Mutating an antibody against a STAS/SEC14 domain protein

The surface this antibody covers is formed mostly by two helical stretches of its target, a STAS/SEC14 domain-containing protein from an unclassified Roseateles. Both stretches mix charged side chains with hydrophobic ones.

Target sequence: MDWNQHGSFHLQWRGDVLVVRYEGVWNEVAARHLHRDAALLWARHPARWAMVGLFEAWEGATPETLKVWLDFFLDAVAHGLGAYAVAMPTALHASMAEGLRRETSKRVDRKDCADLADALQWLSELGYAS

Starting antibody Fv: VH: EVKLLESGGGLVKPGGSLKLSCTASGIKFEYSFMSWVRQIPEKRLEWVASISAVGSTYYPDSVAGRFTISRDNVRNILYLQMSSLRSEDTALYYCARDPSLIYWGQGTLVTVSS VL: DIVMTQAAFSNPVTLGTSASISCRSTKSLLDEDGENGFYWYLQKPGQSPQLLIYQLSERFSGVPNRFSSSGSGTDFTLRISRVEAEDVGVYYCAQDDNYRWTFGGGTKLEIK

Every structure and effect on binding described here comes from computer modelling, and none is measured. Numbering runs sequentially along each chain. Antibody residues are marked heavy or light, and all others belong to the target. Each mutant is built on, and compared with, the best design so far, called the baseline.

What happens with V to A at heavy position 54? Binding is predicted to weaken, so the baseline stays. This CDR-H2 valine rests against target L70 and D71, and its backbone hydrogen-bonds to D71. The mutant cannot be placed reliably on the target. Alanine keeps the same backbone groups, which suggests that the fit of the side chain matters.

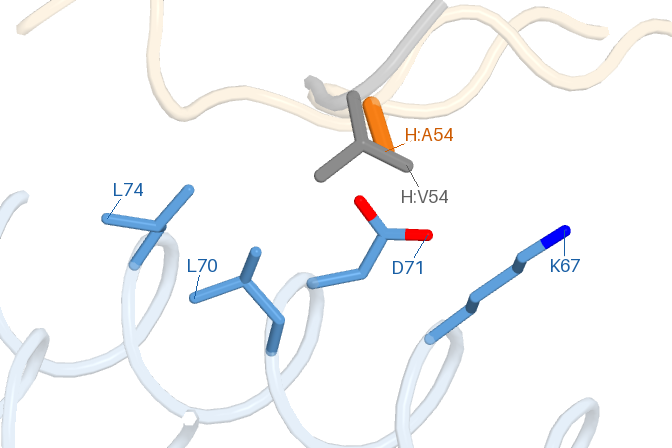
V to A at heavy position 54 near target L70 and D71, with the old side chain gray, the new one orange and target residues blue. Each close-up shows one of several predicted models, with close polar atoms joined by dashes; the text goes by what most predictions agree on, which may be fewer bonds.

How does Y to T at heavy position 31 fare? It scores below the baseline and is dropped. The CDR-H1 tyrosine lies across target L74, V77 and A78 and hydrogen-bonds to R107. The mutant's placement is uncertain, but threonine, although it keeps a hydroxyl, probably lacks the reach and breadth to cover this hydrophobic patch.

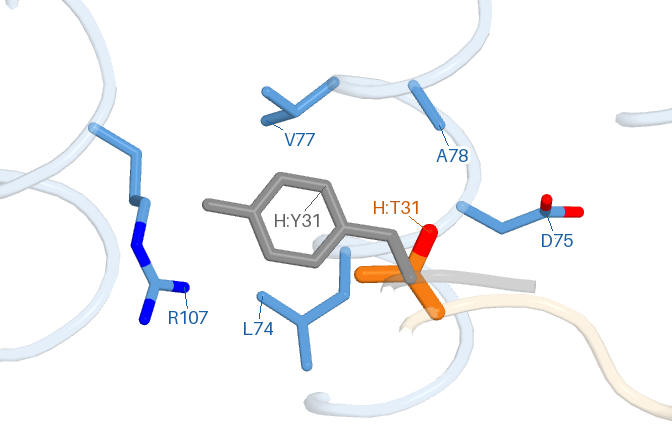
Y to T at heavy position 31, with target L74, V77, A78 and R107.

What follows from F to M at heavy position 33 together with N to D at light position 36? The modelled interface improves, and both mutations enter the baseline. The old residues only graze target H35 and R36, respectively, and neither replacement holds a steady contact. Elsewhere, light Q55 comes to rest against target L40. The benefit may be indirect, and neither mutation can be credited alone.

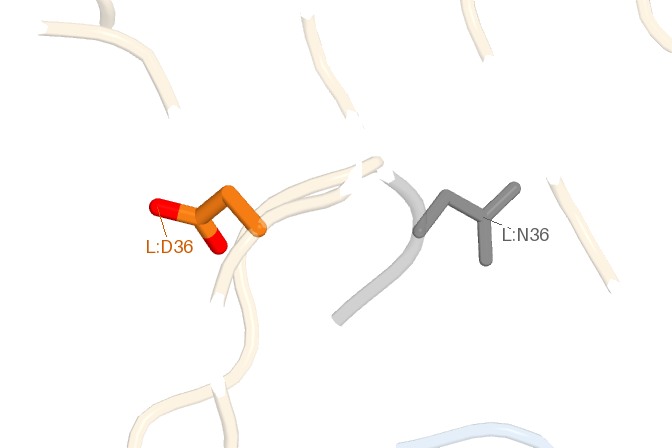
N to D at light position 36, with no target residue near enough to be drawn.

What is the effect of S to H at heavy position 52? The calculation strongly disfavors it, and serine stays. That serine hydrogen-bonds to target D71, as do the backbones of heavy A53 and V54. No dependable binding arrangement emerges for the mutant. Histidine can also donate a hydrogen bond, but its ring probably cannot do so from where the small hydroxyl sits.

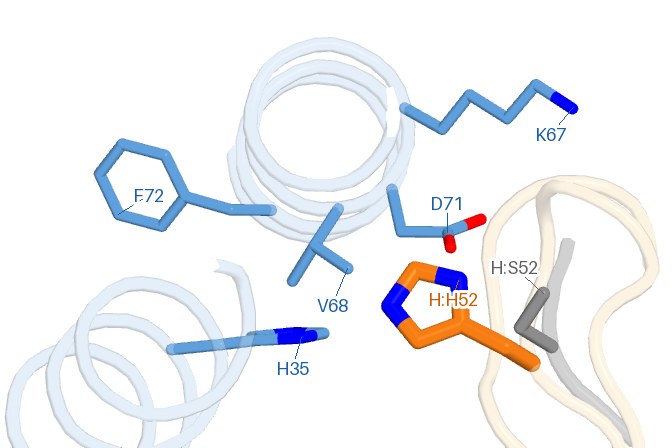
S to H at heavy position 52, with target H35, K67, V68, D71 and F72.

How does the antibody respond to L to H at light position 30 plus G to L at light position 37? The pair is predicted to weaken binding and is discarded. In CDR-L1, light L30 has no lasting target contact and light G37 only brushes target R36. With the mutant's position unresolved, the contacts explain little. Either mutation could disturb the shape of the loop.

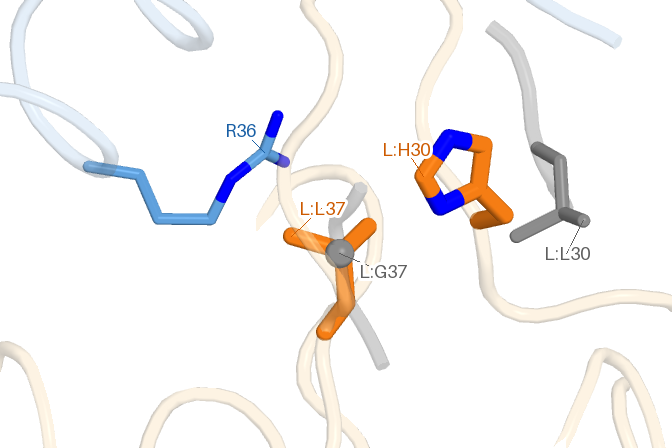
L to H at light position 30 and G to L at light position 37, with target R36.

What about V to G at heavy position 54? The modelled interface deteriorates sharply, and valine is kept. Glycine removes the side chain that meets target L70 and D71, and the mutant has no trustworthy placement. The added flexibility may also loosen the backbone that bonds to D71.

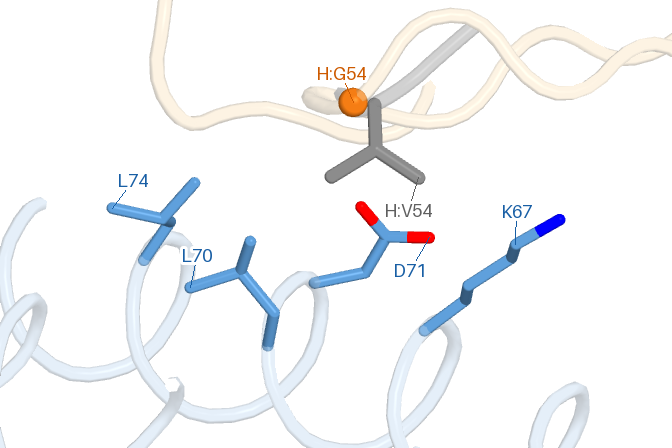
V to G at heavy position 54, with target K67, L70, D71 and L74.

What comes of K to D at heavy position 28 combined with S to A at heavy position 52? This mutant scores far below the baseline and is set aside. The lysine leaning on target A78 becomes short and acidic, while the hydroxyl that bonds to target D71 disappears. The resulting complex is too uncertain to read, and either change could be responsible.

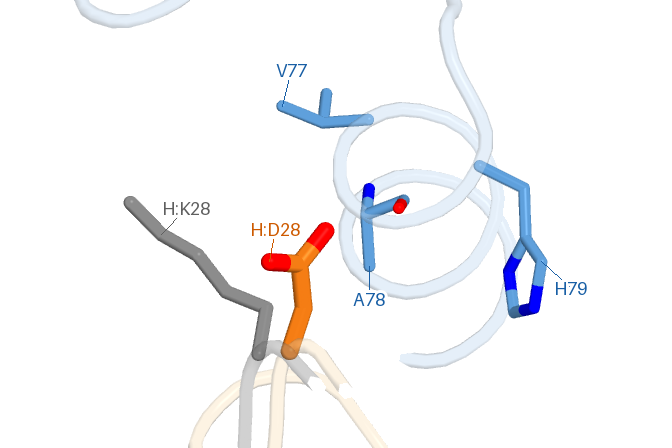
K to D at heavy position 28, with target V77, A78 and H79.

Where does S to G at heavy position 52 lead? Predicted binding is much weaker, so the baseline is unchanged. The mutant again lacks a reliable placement. Glycine adds no bulk, but it cannot supply the side-chain hydrogen bond to target D71. Taken with the histidine result, this suggests that the site needs a donor of serine's compact size.

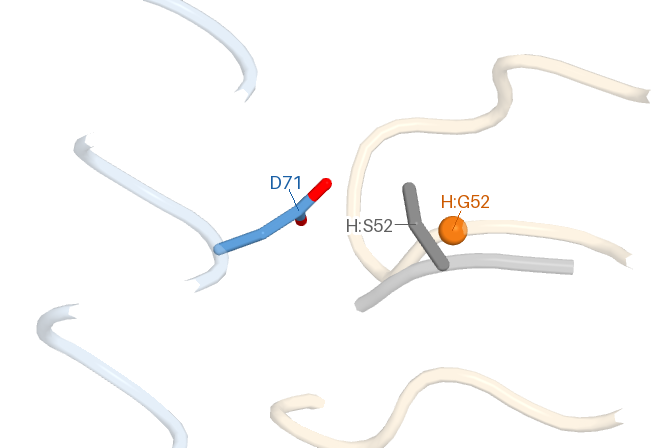
S to G at heavy position 52, with target D71.

What does P to H at heavy position 99 do? It scores about level with the baseline and is not adopted. The CDR-H3 proline sits against target H35, R36 and A39, and histidine keeps H35 and R36. Heavy Y58 also loses its hold on target R32, and heavy R97 its salt bridge to target D75. The contacts do not explain why these losses cost so little.

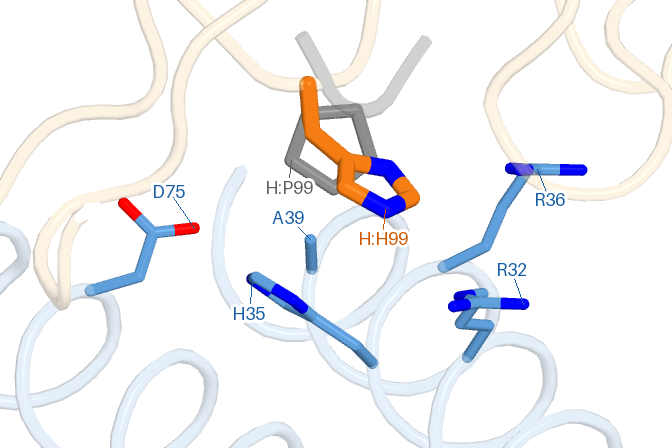
P to H at heavy position 99, with target R32, H35, R36, A39 and D75.

How is Y to V at heavy position 31 judged? It is heavily disfavored by the calculation, and tyrosine remains. In this baseline the ring covers target L74, V77 and A78 without a bond to R107. The valine mutant cannot be positioned with confidence. Its side chain is hydrophobic but presumably too short to span the patch.

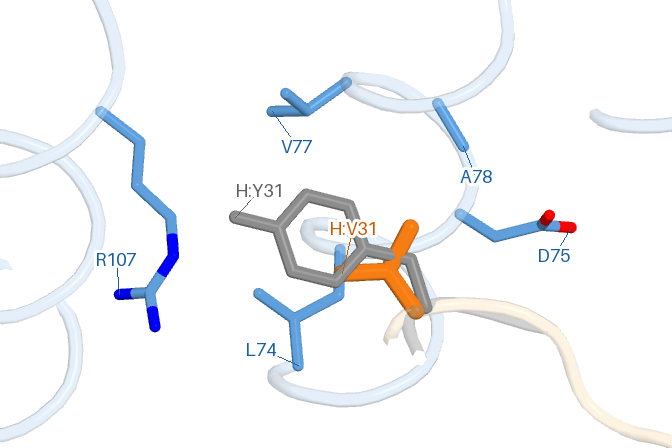
Y to V at heavy position 31, with target L74, V77, A78 and R107.

And V to L at heavy position 54? This is predicted to weaken binding greatly and is not kept. The mutant gives no credible arrangement to compare with valine's contacts at target L70 and D71. Leucine is longer and branches farther from the backbone. Since smaller residues also score lower, the site appears to favor valine's particular shape.

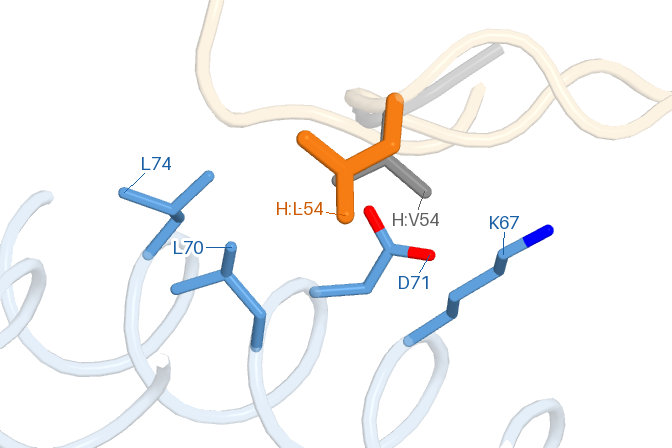
V to L at heavy position 54, with target K67, L70, D71 and L74.

What results from K to P at heavy position 28 along with R to G at heavy position 97? The modelled interface deteriorates severely, and both are dropped. Heavy K28 touches target A78, while heavy R97 forms a salt bridge with D75 and a hydrogen bond with H79. The mutant's placement is unresolved. Glycine cannot make arginine's bonds, but proline could also distort CDR-H1, so the cause remains open.

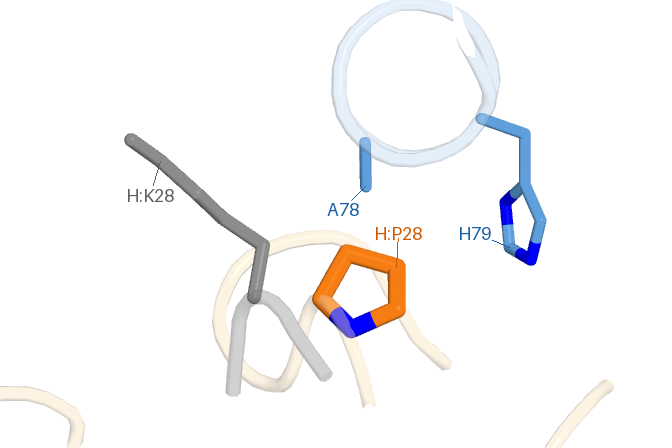
K to P at heavy position 28, with target A78 and H79.

How does Y to I at heavy position 31 compare? It scores well below the baseline, again without a reliable placement, and is discarded. Isoleucine offers more hydrophobic surface than threonine or valine, yet all three branch near the backbone and lack a ring. Target L74, V77 and A78 seem better served by a broad, flat side chain.

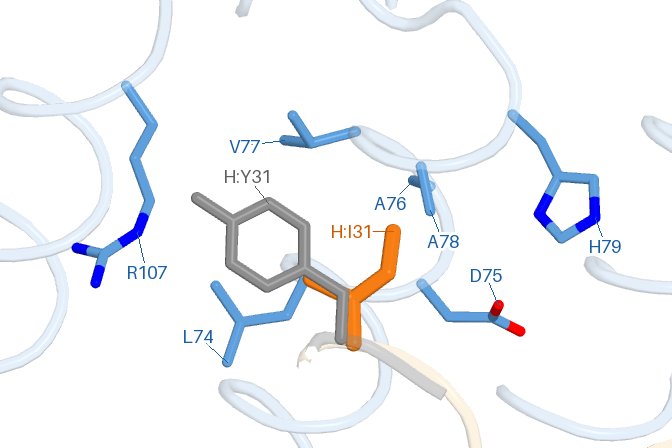
Y to I at heavy position 31, with target L74, V77, A78 and R107.

What is the outcome of D to E at light position 33? It is predicted to strengthen binding substantially and joins the baseline. The aspartate has no steady target contact at this stage, while glutamate, with the same charge and more reach, just brushes target F9. Light D97 gains a hydrogen bond to target H33. Meanwhile heavy Y58 loses its hydrogen bond to target R32, heavy P99 its contact with R36, and heavy S100 its close fit to L40. These exchanges do not explain so large a gain.

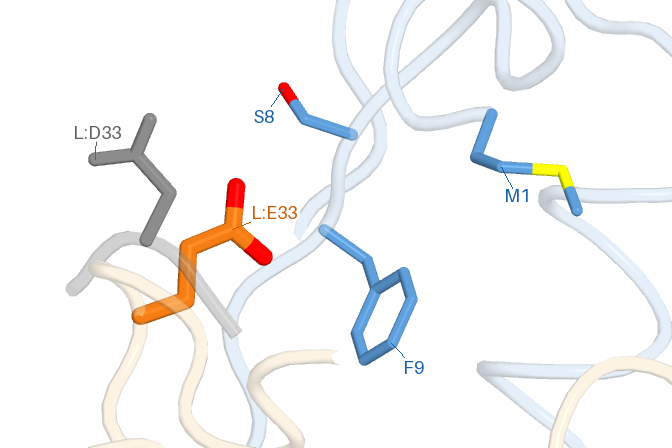
D to E at light position 33, with target M1, S8 and F9.

What does S to T at heavy position 100 bring? The calculation favors it, and it is carried forward. Both residues touch target L40 only lightly, but heavy A53 gains contact with target L74. Threonine keeps the hydroxyl and adds a methyl group, which may steady CDR-H3 or subtly adjust how the antibody sits.

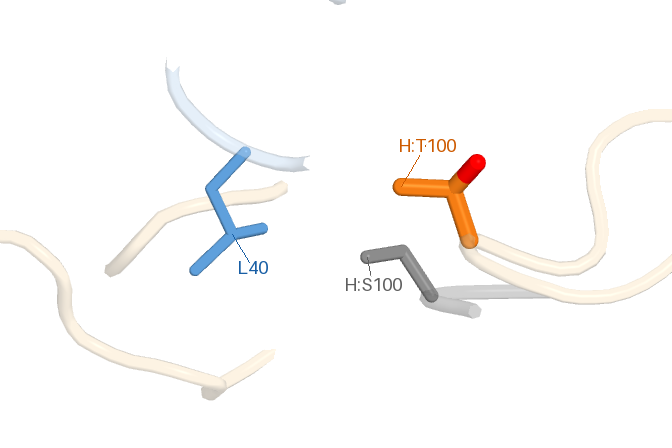
S to T at heavy position 100, with target L40.

What happens with Y to M at light position 99? The mutant scores far below the baseline, so tyrosine stays. The CDR-L3 ring lies against target R32 and H35, and the residue hydrogen-bonds to H35. Methionine instead meets target W3, V29 and R32, and the antibody shifts. Heavy D98 and light D96 gain salt bridges to target R32, but heavy A53 leaves target L74, light Y39 leaves L40, and light Y54 no longer rests on R44. The tyrosine probably helps set the orientation of the whole antibody.

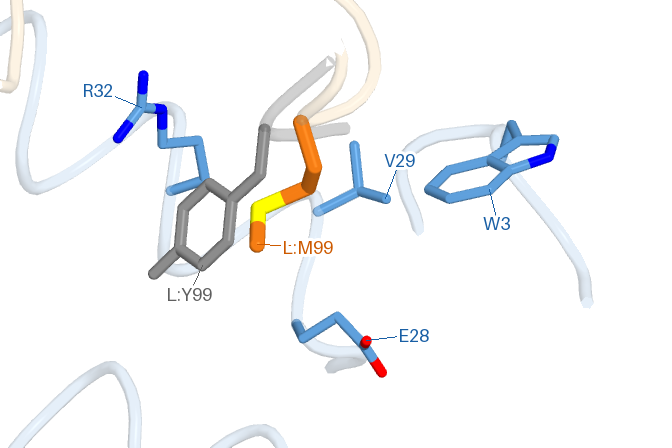
Y to M at light position 99, with target W3, E28, V29 and R32.

How does D to N at light position 36 fare? The modelled interface improves, and the restored asparagine enters the baseline. A faint contact with target L40 gives way to one with R36. Heavy Y31 regains its hydrogen bond to target R107 and heavy T100 meets A39, while heavy A53 leaves L74. Light E35 trades target D37 for Q5, and light D97 no longer sits near the like-charged target D2. Removing a charge from this acidic loop may ease repulsion. The result also hints that the earlier paired gain came from heavy M33, although the background has since changed.

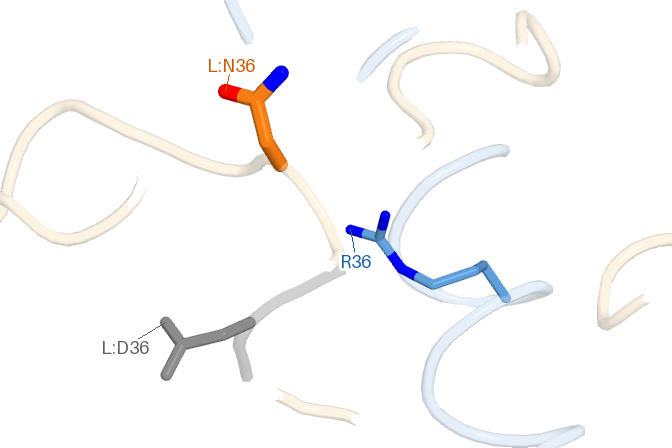
D to N at light position 36, with target R36.

This mutant is the best design overall, scoring far above the start with a confidently modelled interface. It carries F to M at heavy position 33, S to T at heavy position 100 and D to E at light position 33.

Final antibody Fv: VH: EVKLLESGGGLVKPGGSLKLSCTASGIKFEYSMMSWVRQIPEKRLEWVASISAVGSTYYPDSVAGRFTISRDNVRNILYLQMSSLRSEDTALYYCARDPTLIYWGQGTLVTVSS VL: DIVMTQAAFSNPVTLGTSASISCRSTKSLLDEEGENGFYWYLQKPGQSPQLLIYQLSERFSGVPNRFSSSGSGTDFTLRISRVEAEDVGVYYCAQDDNYRWTFGGGTKLEIK

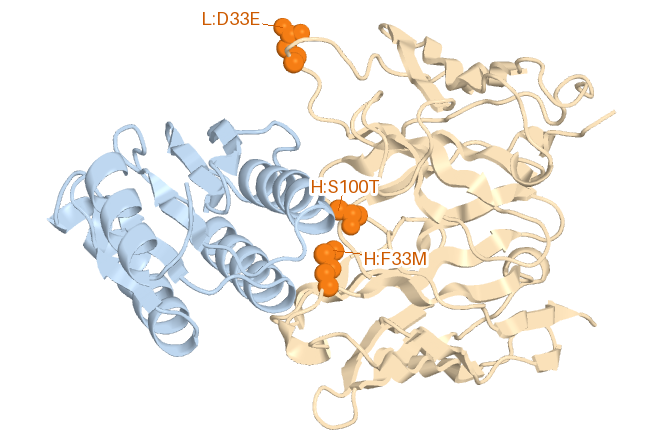
The final complex, with the target pale blue, the antibody pale orange and side chains that differ from the start as orange spheres.

On one helical stretch, the predictions favor a broad ring at heavy 31 over target L74, V77 and A78, a small hydroxyl at heavy 52 for D71, and valine at heavy 54 beside L70. Heavy R97 complements target D75 and H79, though it is never mutated alone.

On the other stretch, they favor tyrosine at light 99 against target R32 and H35, and threonine at heavy 100 beside A39 and L40, while heavy 99 accepts proline or histidine. Light Y54 on target L40 and R44, and the salt bridge from light D96 to target R36, contribute contacts but are untested. At the margin, glutamate is preferred at light 33 and, alongside it, neutral asparagine at light 36.

The calculations argue against swapping either tested tyrosine for a non-aromatic residue, resizing heavy V54, or replacing the hydroxyl of heavy S52. The predicted gains come from modest changes at positions that touch the target lightly, with those central contacts left in place.